# Mutating a nanobody against a 3-hydroxyacyl-ACP dehydratase

The starting design was a 117-residue nanobody, modelled with all three binding loops (CDRs) against its target, a 3-hydroxyacyl-ACP dehydratase from unclassified Bacteroidota.

Target sequence: MKDLAKIFELIPQRLPMVMVDEHIYTNENKTQTKFKIDNDSFFCEDGYLSEAGILENMAQSAATRLGYSYIAKAKGNPPIGIIATMQDIQILEFPKAGNDIFTEITFVDEIMGITLVDCKTFCNNKEIAFCKMKILLRE

Starting nanobody: QVQLAESGGGLVQPGGSLRLSCSASGGSFILLAMGWYRQAPGKQRELVASITISKRSRTNYADSVKGRFTISRDNVEKRVYLEMNNLKPEDTAVYYCNAYILAQNYWGQGTQVTVSS

A model of the two together, with the target as the first chain:
Amino acid sequence: MKDLAKIFELIPQRLPMVMVDEHIYTNENKTQTKFKIDNDSFFCEDGYLSEAGILENMAQSAATRLGYSYIAKAKGNPPIGIIATMQDIQILEFPKAGNDIFTEITFVDEIMGITLVDCKTFCNNKEIAFCKMKILLRE
Amino acid sequence: QVQLAESGGGLVQPGGSLRLSCSASGGSFILLAMGWYRQAPGKQRELVASITISKRSRTNYADSVKGRFTISRDNVEKRVYLEMNNLKPEDTAVYYCNAYILAQNYWGQGTQVTVSS
């Protein structure tokens, strides 16, 4: 059984919509998360995590970075990040249930209140998905 | 911005049935799930049913409606239905359509369902 107490401190999503199990680290430029694909997952189809599940995992990994950075530097509830766009979506492989995926969010730039990040998802030490994401904070 | 259009609410006697419908429109978006929540006077909004937007949709139901309510969707259109059978007075509430789009919930304006003699 997954222990989600720590991740619930960082992101607002709750079951069945939780697509991150663990925050691994956040540093100046990067955030890494982990998610174990259960066959019972809301976005798991025919034993594989769907494209929707991969993209939601990336979105929640970006939210994890935001939550961690807010809590580490200030008190109160983290703001809600809105996904303004996802571009250059590439799904190289759909990961099978039973595997862990690791998602790496890389800060690229911030322009006029919009944060640009690169998202990469790995399964079995192999990159299986990528996208570019623009994030706007909802006050 | 996504827009949700609900219909199908009304007044019904206990034991009766209603069918709610909701469609999502408003440009290009990645829709992950749709569903229905309800809010009775003086209570918090609660999940009734949700369904994923995928080939093999998964559903989730509140315990209080299992066996009586069925959520379904049109695989081609961004539309969901809630079939409500054997309605009880405690089902009286405003029912809100919900769309889940990449870490965000969007809401309809709500439709009133009243179960009374």

Numbering is sequential along each chain rather than by an antibody scheme. In CDR1, Leu32 rested on target Phe43, Ala52 and Glu56. CDR2 lay along an acidic target loop: Thr52 met target Phe42 and Phe43, Ser54 hydrogen-bonded to target Glu45, Arg56 paired with target Asp46, and Arg58 bonded to the loop's backbone.

In CDR3, Tyr100 lay against target Met17 and hydrogen-bonded to target Glu56, while Leu102 touched target Leu55 and Met86. The Ala103 backbone bonded to target Gln13 and Glu56, and Gln104 to the backbone of target Gly81.

All structures and outcomes here were computed, and none was confirmed by experiment. Each step mutated the template, meaning the best nanobody so far.

## Step 1: Proline in place of Leu32, isoleucine in place of Ala103

Carrying these mutations, the nanobody was predicted to bind about as well as the template, which was kept. Ile103 preserved the backbone hydrogen bonds and added packing against target Gln13, Ala59, Gln60 and Ile83. Pro32 gave up leucine's contacts, and binder Gln104 lost its hydrogen bond, so gains and losses may have cancelled.

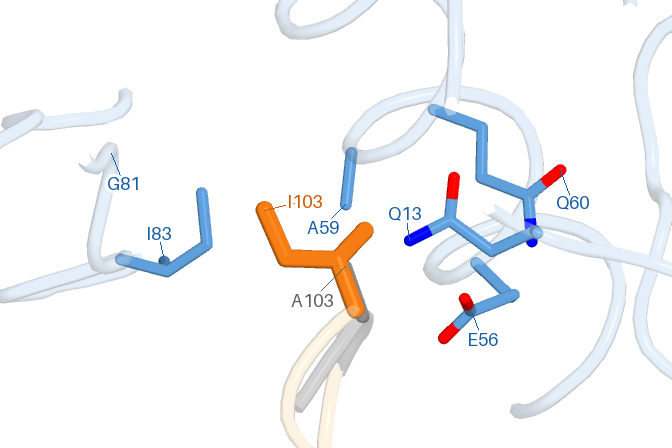
Isoleucine (orange) in place of Ala103 (gray), with target residues including Gln13, Ala59 and Ile83 in blue. In every panel, a dashed line is a polar contact in that particular model; a bond that most other predictions lack is treated as absent in the text.

## Step 2: Arginine in place of Lys55, isoleucine in place of Arg56 and Ala103, tyrosine in place of Leu102

This set was predicted to favor complex formation greatly, and it became the template. Arg55 formed salt bridges with target Glu45 and Asp46, taking over charge pairing from binder position 56. Tyr102 kept leucine's contacts and extended to target Glu56 and Ile83, while Ile103 settled against target Ala59, Gln60, Gly81 and Ile83. Better charge matching and fuller packing may both have contributed.

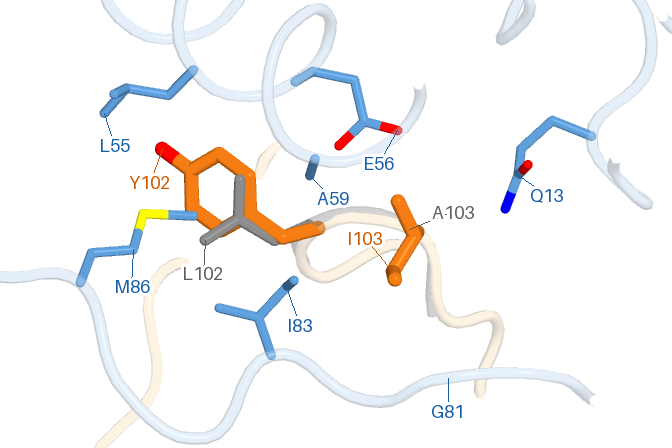
Isoleucine in place of Ala103 and tyrosine in place of Leu102, near target Leu55, Glu56 and Ile83.

## Step 3: Lysine in place of Tyr100, phenylalanine in place of Tyr102

Judged against the template, this pair conferred far weaker predicted binding and was dropped. No reliable complex emerged, so the new contacts were unknown. Lysine could in principle pair with target Glu56, but it lacks the ring that had covered target Met17, which may have mattered more.

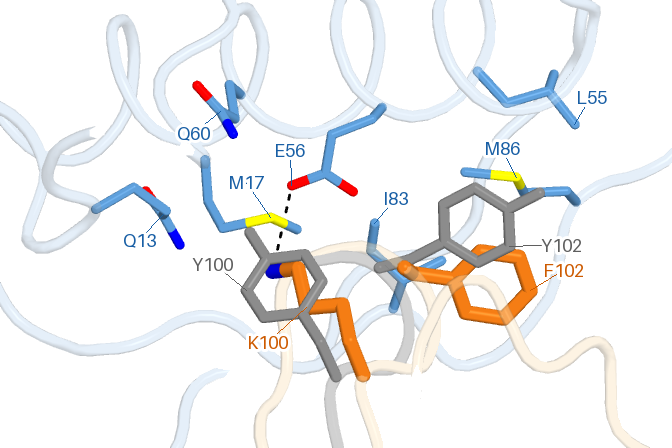
Lysine in place of Tyr100 and phenylalanine in place of Tyr102, near target Met17, Glu56 and Met86.

## Step 4: Glycine in place of Ser54, threonine in place of Gln104

For these mutations, binding was expected to rise, and both entered the template. Thr104 traded packing on target Ile82 for a hydrogen bond to the backbone of target Gly81. Gly54 lost serine's bond to target Glu45, but the binder's Arg55 backbone supplied one, and its Ile56 closed onto target Glu45 and Asp46. Glycine's flexibility may have let CDR2 sit closer.

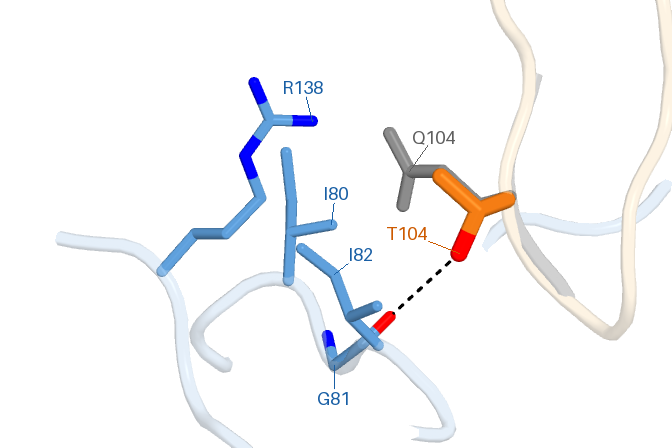
Threonine in place of Gln104, near target Gly81, Ile82 and Arg138.

## Step 5: Tryptophan in place of Ser50 and Tyr100

Carrying both tryptophans, the nanobody was modelled as a much weaker binder, and the template stood. Trp50 reached target Pro16, Met17 and Phe42, and Trp100 still hydrogen-bonded to target Glu56. Only the contact between binder Ile56 and target Asp46 disappeared, so the contacts did not explain so large a fall.

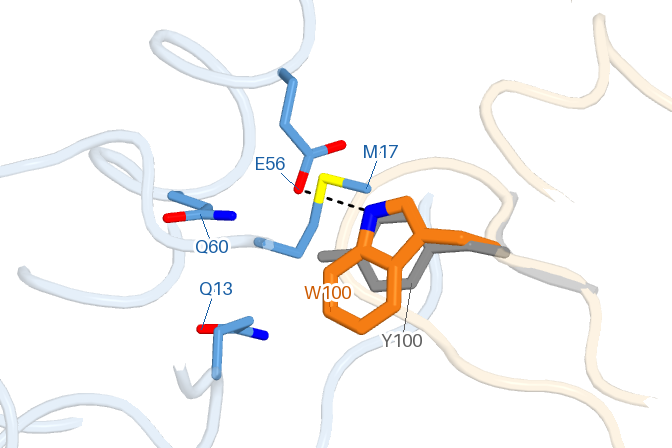
Tryptophan in place of Tyr100, near target Gln13, Met17 and Glu56.

## Step 6: Phenylalanine in place of Arg58 and Tyr100

The pair was computed to disfavor complex formation strongly and was discarded. The nanobody could not be placed with confidence. Its Arg58 had hydrogen-bonded to the backbone of target Asn39 and Cys44, which a phenyl ring cannot do, so CDR2 plausibly lost an anchor.

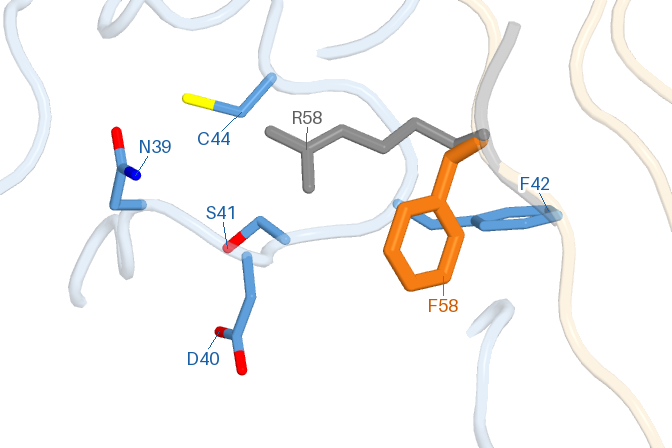
Phenylalanine in place of Arg58, overlaid on the template's pose near target Asn39, Phe42 and Cys44.

## Step 7: Valine in place of Ser50, phenylalanine in place of Tyr100, glutamine in place of Ile103

Judged against the template, these conferred no clear change in predicted binding and were not adopted. Val50 nestled against target Pro16, Met17 and Phe42, and Gln103 exchanged some packing for a bond to the backbone of target Gly81. Phe100 kept its ring on target Met17 without hydrogen-bonding to target Glu56. The tyrosine hydroxyl thus seemed dispensable here, pointing to position 58 as the likelier problem in step 6.

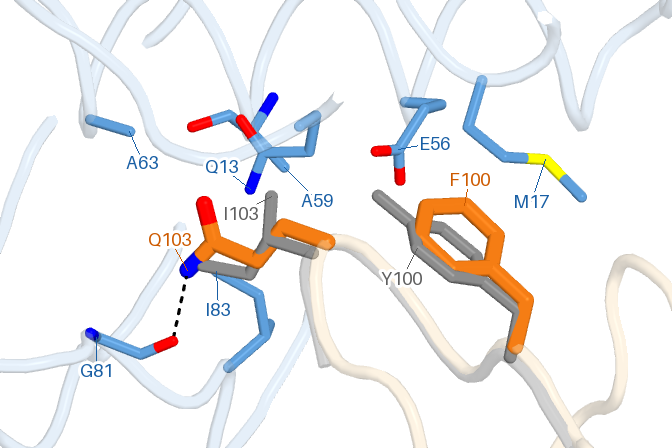
Glutamine in place of Ile103 and phenylalanine in place of Tyr100, near target Met17, Glu56 and Gly81.

## Step 8: Proline in place of Ile30, lysine in place of Arg58

With this pair, binding was expected to rise, and both were carried forward. Lys58 bonded to the backbone of target Ser41 as well as Asn39 and Cys44, as suits an ammonium group among carbonyl oxygens. Pro30, like isoleucine, made no lasting contact, but neighboring Phe29 now lay on target Ile83, Ala84 and Thr85, perhaps because proline reshaped CDR1.

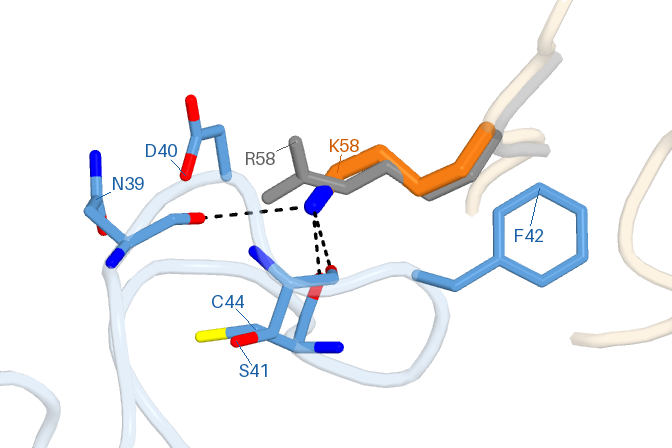
Lysine in place of Arg58, near target Asn39, Ser41 and Cys44.

## Step 9: Phenylalanine in place of Leu32, glycine in place of Arg55, valine in place of Lys58, arginine in place of Tyr100

Carrying this set, the nanobody was predicted to be a far weaker binder and was set aside. No dependable pose was found. The side chains behind CDR2's salt bridges and backbone grip were gone, along with the ring at position 100, so no single cause could be assigned.

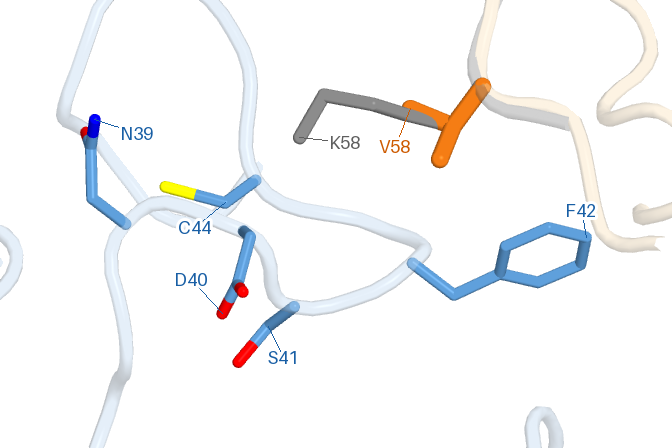
Valine in place of Lys58, overlaid on the template's pose near target Asn39, Ser41 and Cys44.

## Step 10: Leucine in place of Tyr102, threonine in place of Ile103, glutamine in place of Thr104

These mutations were predicted to disfavor complex formation, and the template was retained. Leu102 no longer reached target Glu56, and Thr103 lost packing on target Gln13 and Gly81 through Ile83, although Gln104 kept the bond to target Gly81. The smaller side chains at 102 and 103 probably left this surface underfilled.

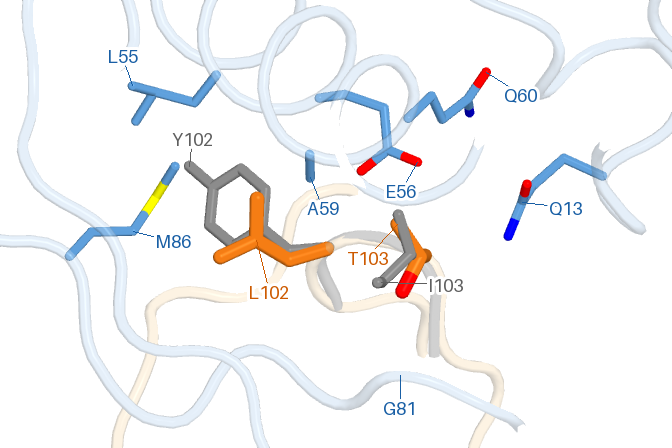
Threonine in place of Ile103 and leucine in place of Tyr102, near target Leu55, Glu56 and Ala59.

## Step 11: Lysine in place of Leu32, threonine in place of Ile103

Relative to the template, the pair conferred sharply diminished binding in the prediction and was rejected. Lys32 touched target Phe43 but formed no salt bridge with target Glu56, which leucine had contacted. Thr103 again fell short of target Gly81 through Ile83, and binder Thr104 lost its hydrogen bond. An unpaired charge may have compounded the thinner packing.

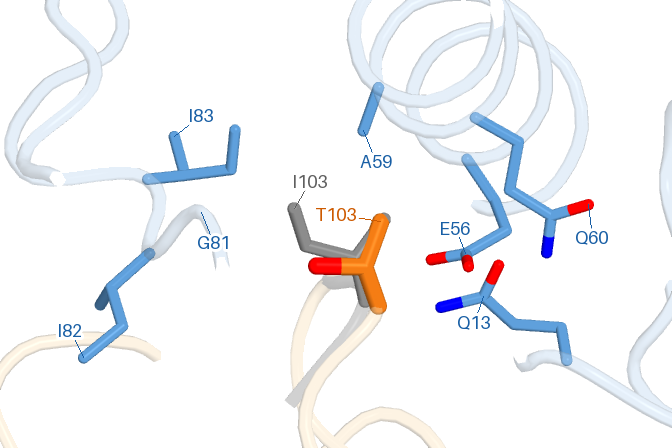
Threonine in place of Ile103, near target Ala59, Gly81 and Ile83.

## Step 12: Glutamine in place of Ser50, leucine in place of Ile51, isoleucine in place of Thr52, phenylalanine in place of Arg55

For this set, binding was expected to fall steeply, and none of it was kept. Phe55 retained the backbone hydrogen bond but could not form salt bridges with target Glu45 and Asp46, and binder Ile56 left both. Ile52 lost target Phe43, while positions 50 and 51 made little or no contact. A looser hold on the acidic loop was a plausible cause.

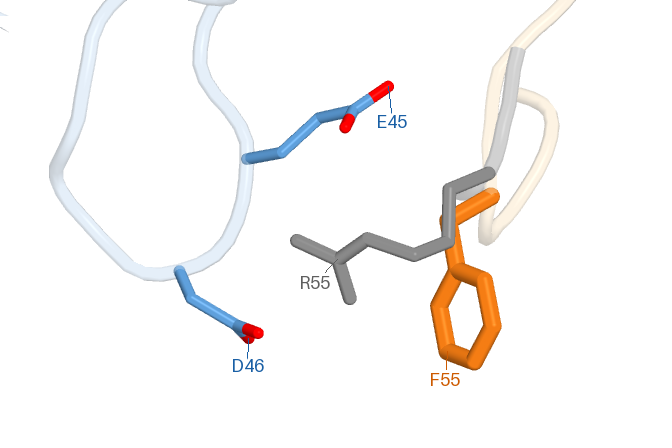
Phenylalanine in place of Arg55, near target Glu45 and Asp46.

## Step 13: Leucine in place of Phe29, methionine in place of Ile53, arginine in place of Lys58

Carrying these mutations, the nanobody was modelled as about equal to the template, which stayed. Leu29 kept only target Ile83 of phenylalanine's partners, and position 53 still made no stable contact. Arg58 reproduced lysine's bonds to the target backbone, suggesting that either basic residue could serve.

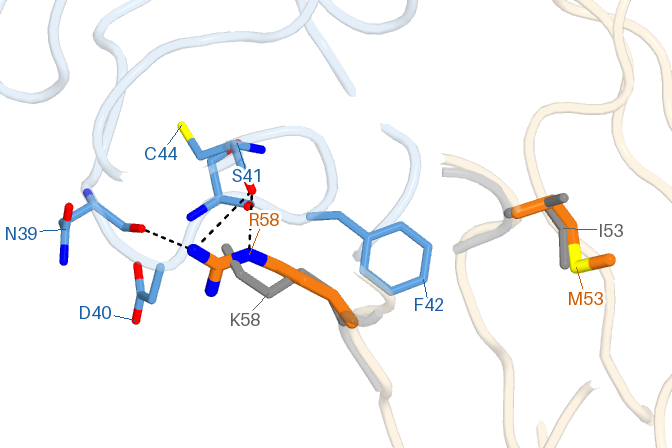
Arginine in place of Lys58 and methionine in place of Ile53, with target Asn39, Ser41 and Cys44.

## Step 14: Phenylalanine in place of Lys58 and Tyr102

The pair was computed to disfavor complex formation heavily and was dropped. The binding geometry was too uncertain to read. Losing the hydrogen-bond donor at 58 echoed steps 6 and 9, but Phe102 had also appeared in step 3, so either could have been responsible.

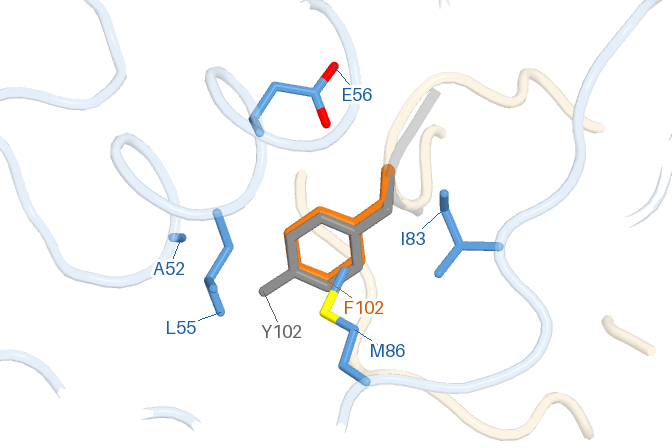
Phenylalanine in place of Tyr102, near target Leu55, Glu56 and Met86.

## Step 15: Asparagine in place of Ser50, lysine in place of Tyr100, proline in place of Tyr102, phenylalanine in place of Ile103

Compared with the template, these conferred far poorer predicted binding and were discarded. No trustworthy placement resulted. Both tyrosine rings were removed, and proline may have distorted the stretch of CDR3 backbone that had bonded to target Gln13 and Glu56.

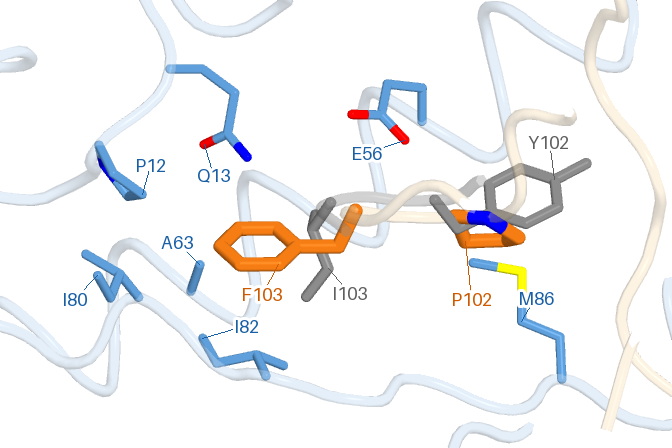
Phenylalanine in place of Ile103 and proline in place of Tyr102, near target Gln13, Glu56 and Met86.

## Step 16: Leucine in place of Ser50, tryptophan in place of Thr52, histidine in place of Ile56, valine in place of Lys58

Here binding was expected to fall a long way, and the template was unchanged. Val58 still touched target Phe42 but made none of lysine's hydrogen bonds. Trp52 lost target Phe43, His56 lost target Asp46, and Leu50 found no regular partner. Nonpolar contact with target Phe42 apparently could not replace the polar grip.

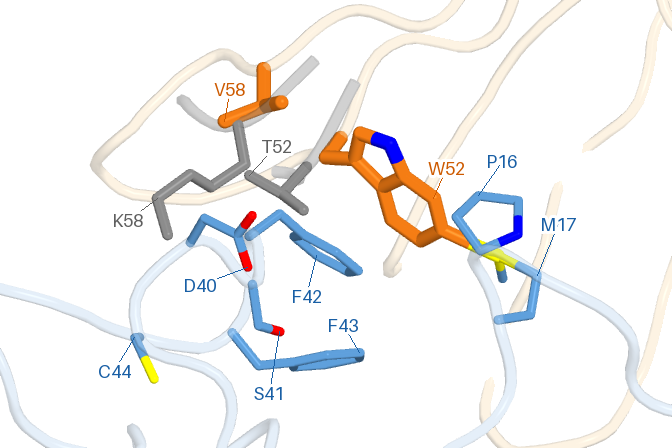
Tryptophan in place of Thr52 and valine in place of Lys58, near target Phe42, Phe43 and Cys44.

## Step 17: Tryptophan in place of Ser50, lysine in place of Gly54, glutamine in place of Ile103

Carrying this set, the nanobody was predicted to bind far more weakly and was not kept. Lys54 gained a salt bridge with target Glu45, Gln103 bonded to target Gly81, and Trp50 covered target Pro16, Met17 and Phe42. However, binder Leu32 left target Glu56, Thr52 left target Phe43, and Arg55 lost its backbone hydrogen bond. Added bulk may have displaced CDR2, with Trp50 a suspect shared with step 5.

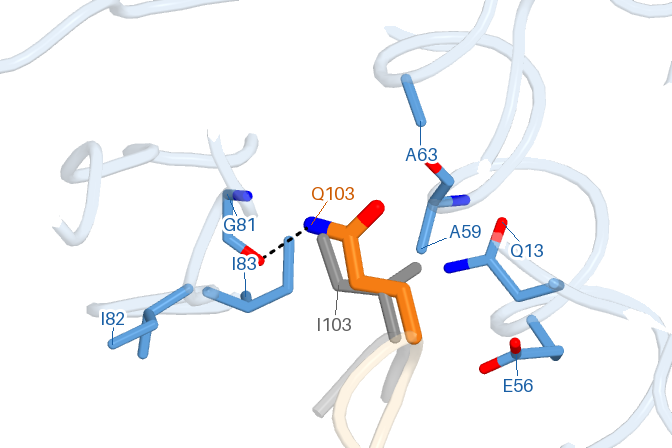
Glutamine in place of Ile103, near target Ala59, Gly81 and Ile83.

## Step 18: Leucine in place of Phe29, isoleucine in place of Leu32, histidine in place of Asn105

These mutations were predicted to favor complex formation and joined the template. Ile32 added target Ala52 to leucine's contacts, perhaps because its branching fitted better. Leu29 touched only target Ile83, and His105 merely grazed target Met17 and Arg138, while binder Asn60 gained target Phe42. The mutations' separate contributions were not resolved.

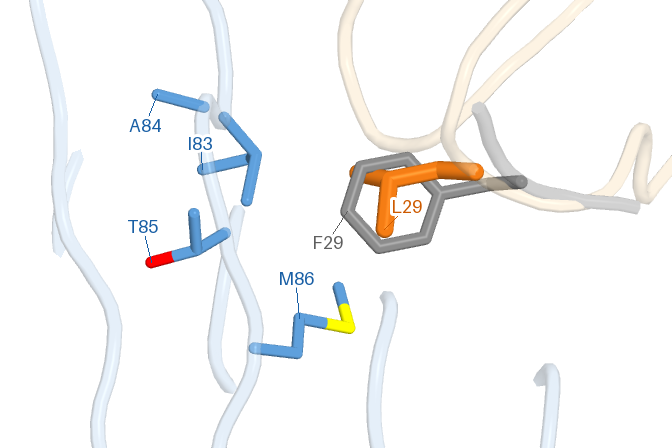
Leucine in place of Phe29, near target Ile83, Ala84, Thr85 and Met86.

## The final design and what the target wants

The best design came from step 18 and also carried the mutations of steps 2, 4 and 8. It was predicted to bind far better than the start, with a confidently modelled interface.

Final nanobody: QVQLAESGGGLVQPGGSLRLSCSASGGSLPLIAMGWYRQAPGKQRELVASITIGRISKTNYADSVKGRFTISRDNVEKRVYLEMNNLKPEDTAVYYCNAYIYITHYWGQGTQVTVSS

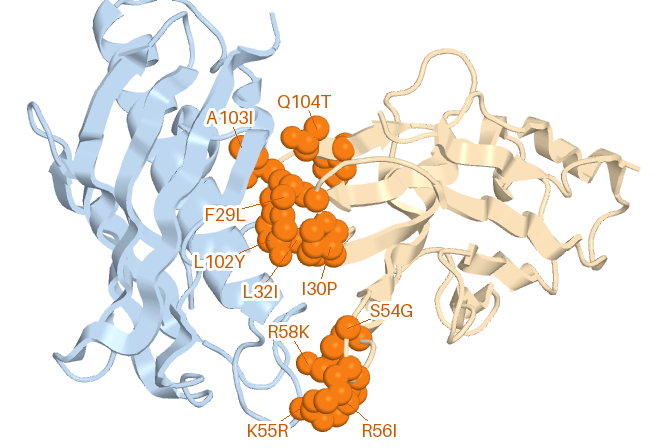
The final complex, with the target pale blue, the binder pale orange and side chains that differ from the start as orange spheres.

In CDR2, the predictions favored positive charge against the target's acidic loop: arginine at 55 facing target Glu45 and Asp46, and lysine or arginine at 58 bonding to the backbone of target Asn39, Ser41 and Cys44. The best design surrounded these with small residues at 50, 52 and 54, and isoleucine at 56.

In CDR3, they favored tyrosine at 100 over target Met17, with phenylalanine tolerated in one combination, and tyrosine at 102 across target Leu55, Glu56, Ile83 and Met86. Isoleucine at 103 filled the space by target Ala59 and Ile83 while its backbone bonded to target Gln13 and Glu56. In CDR1, a branched aliphatic residue at 32 suited the patch around target Phe43.

Because mutations always came in groups, the warnings are inferences. The predictions went against binders with nonpolar residues at 58, no positive charge at 55, lysine at 32, tryptophan at 50, basic residues at 100 or threonine at 103. Extra contacts from bulky side chains were no guarantee of better predicted binding.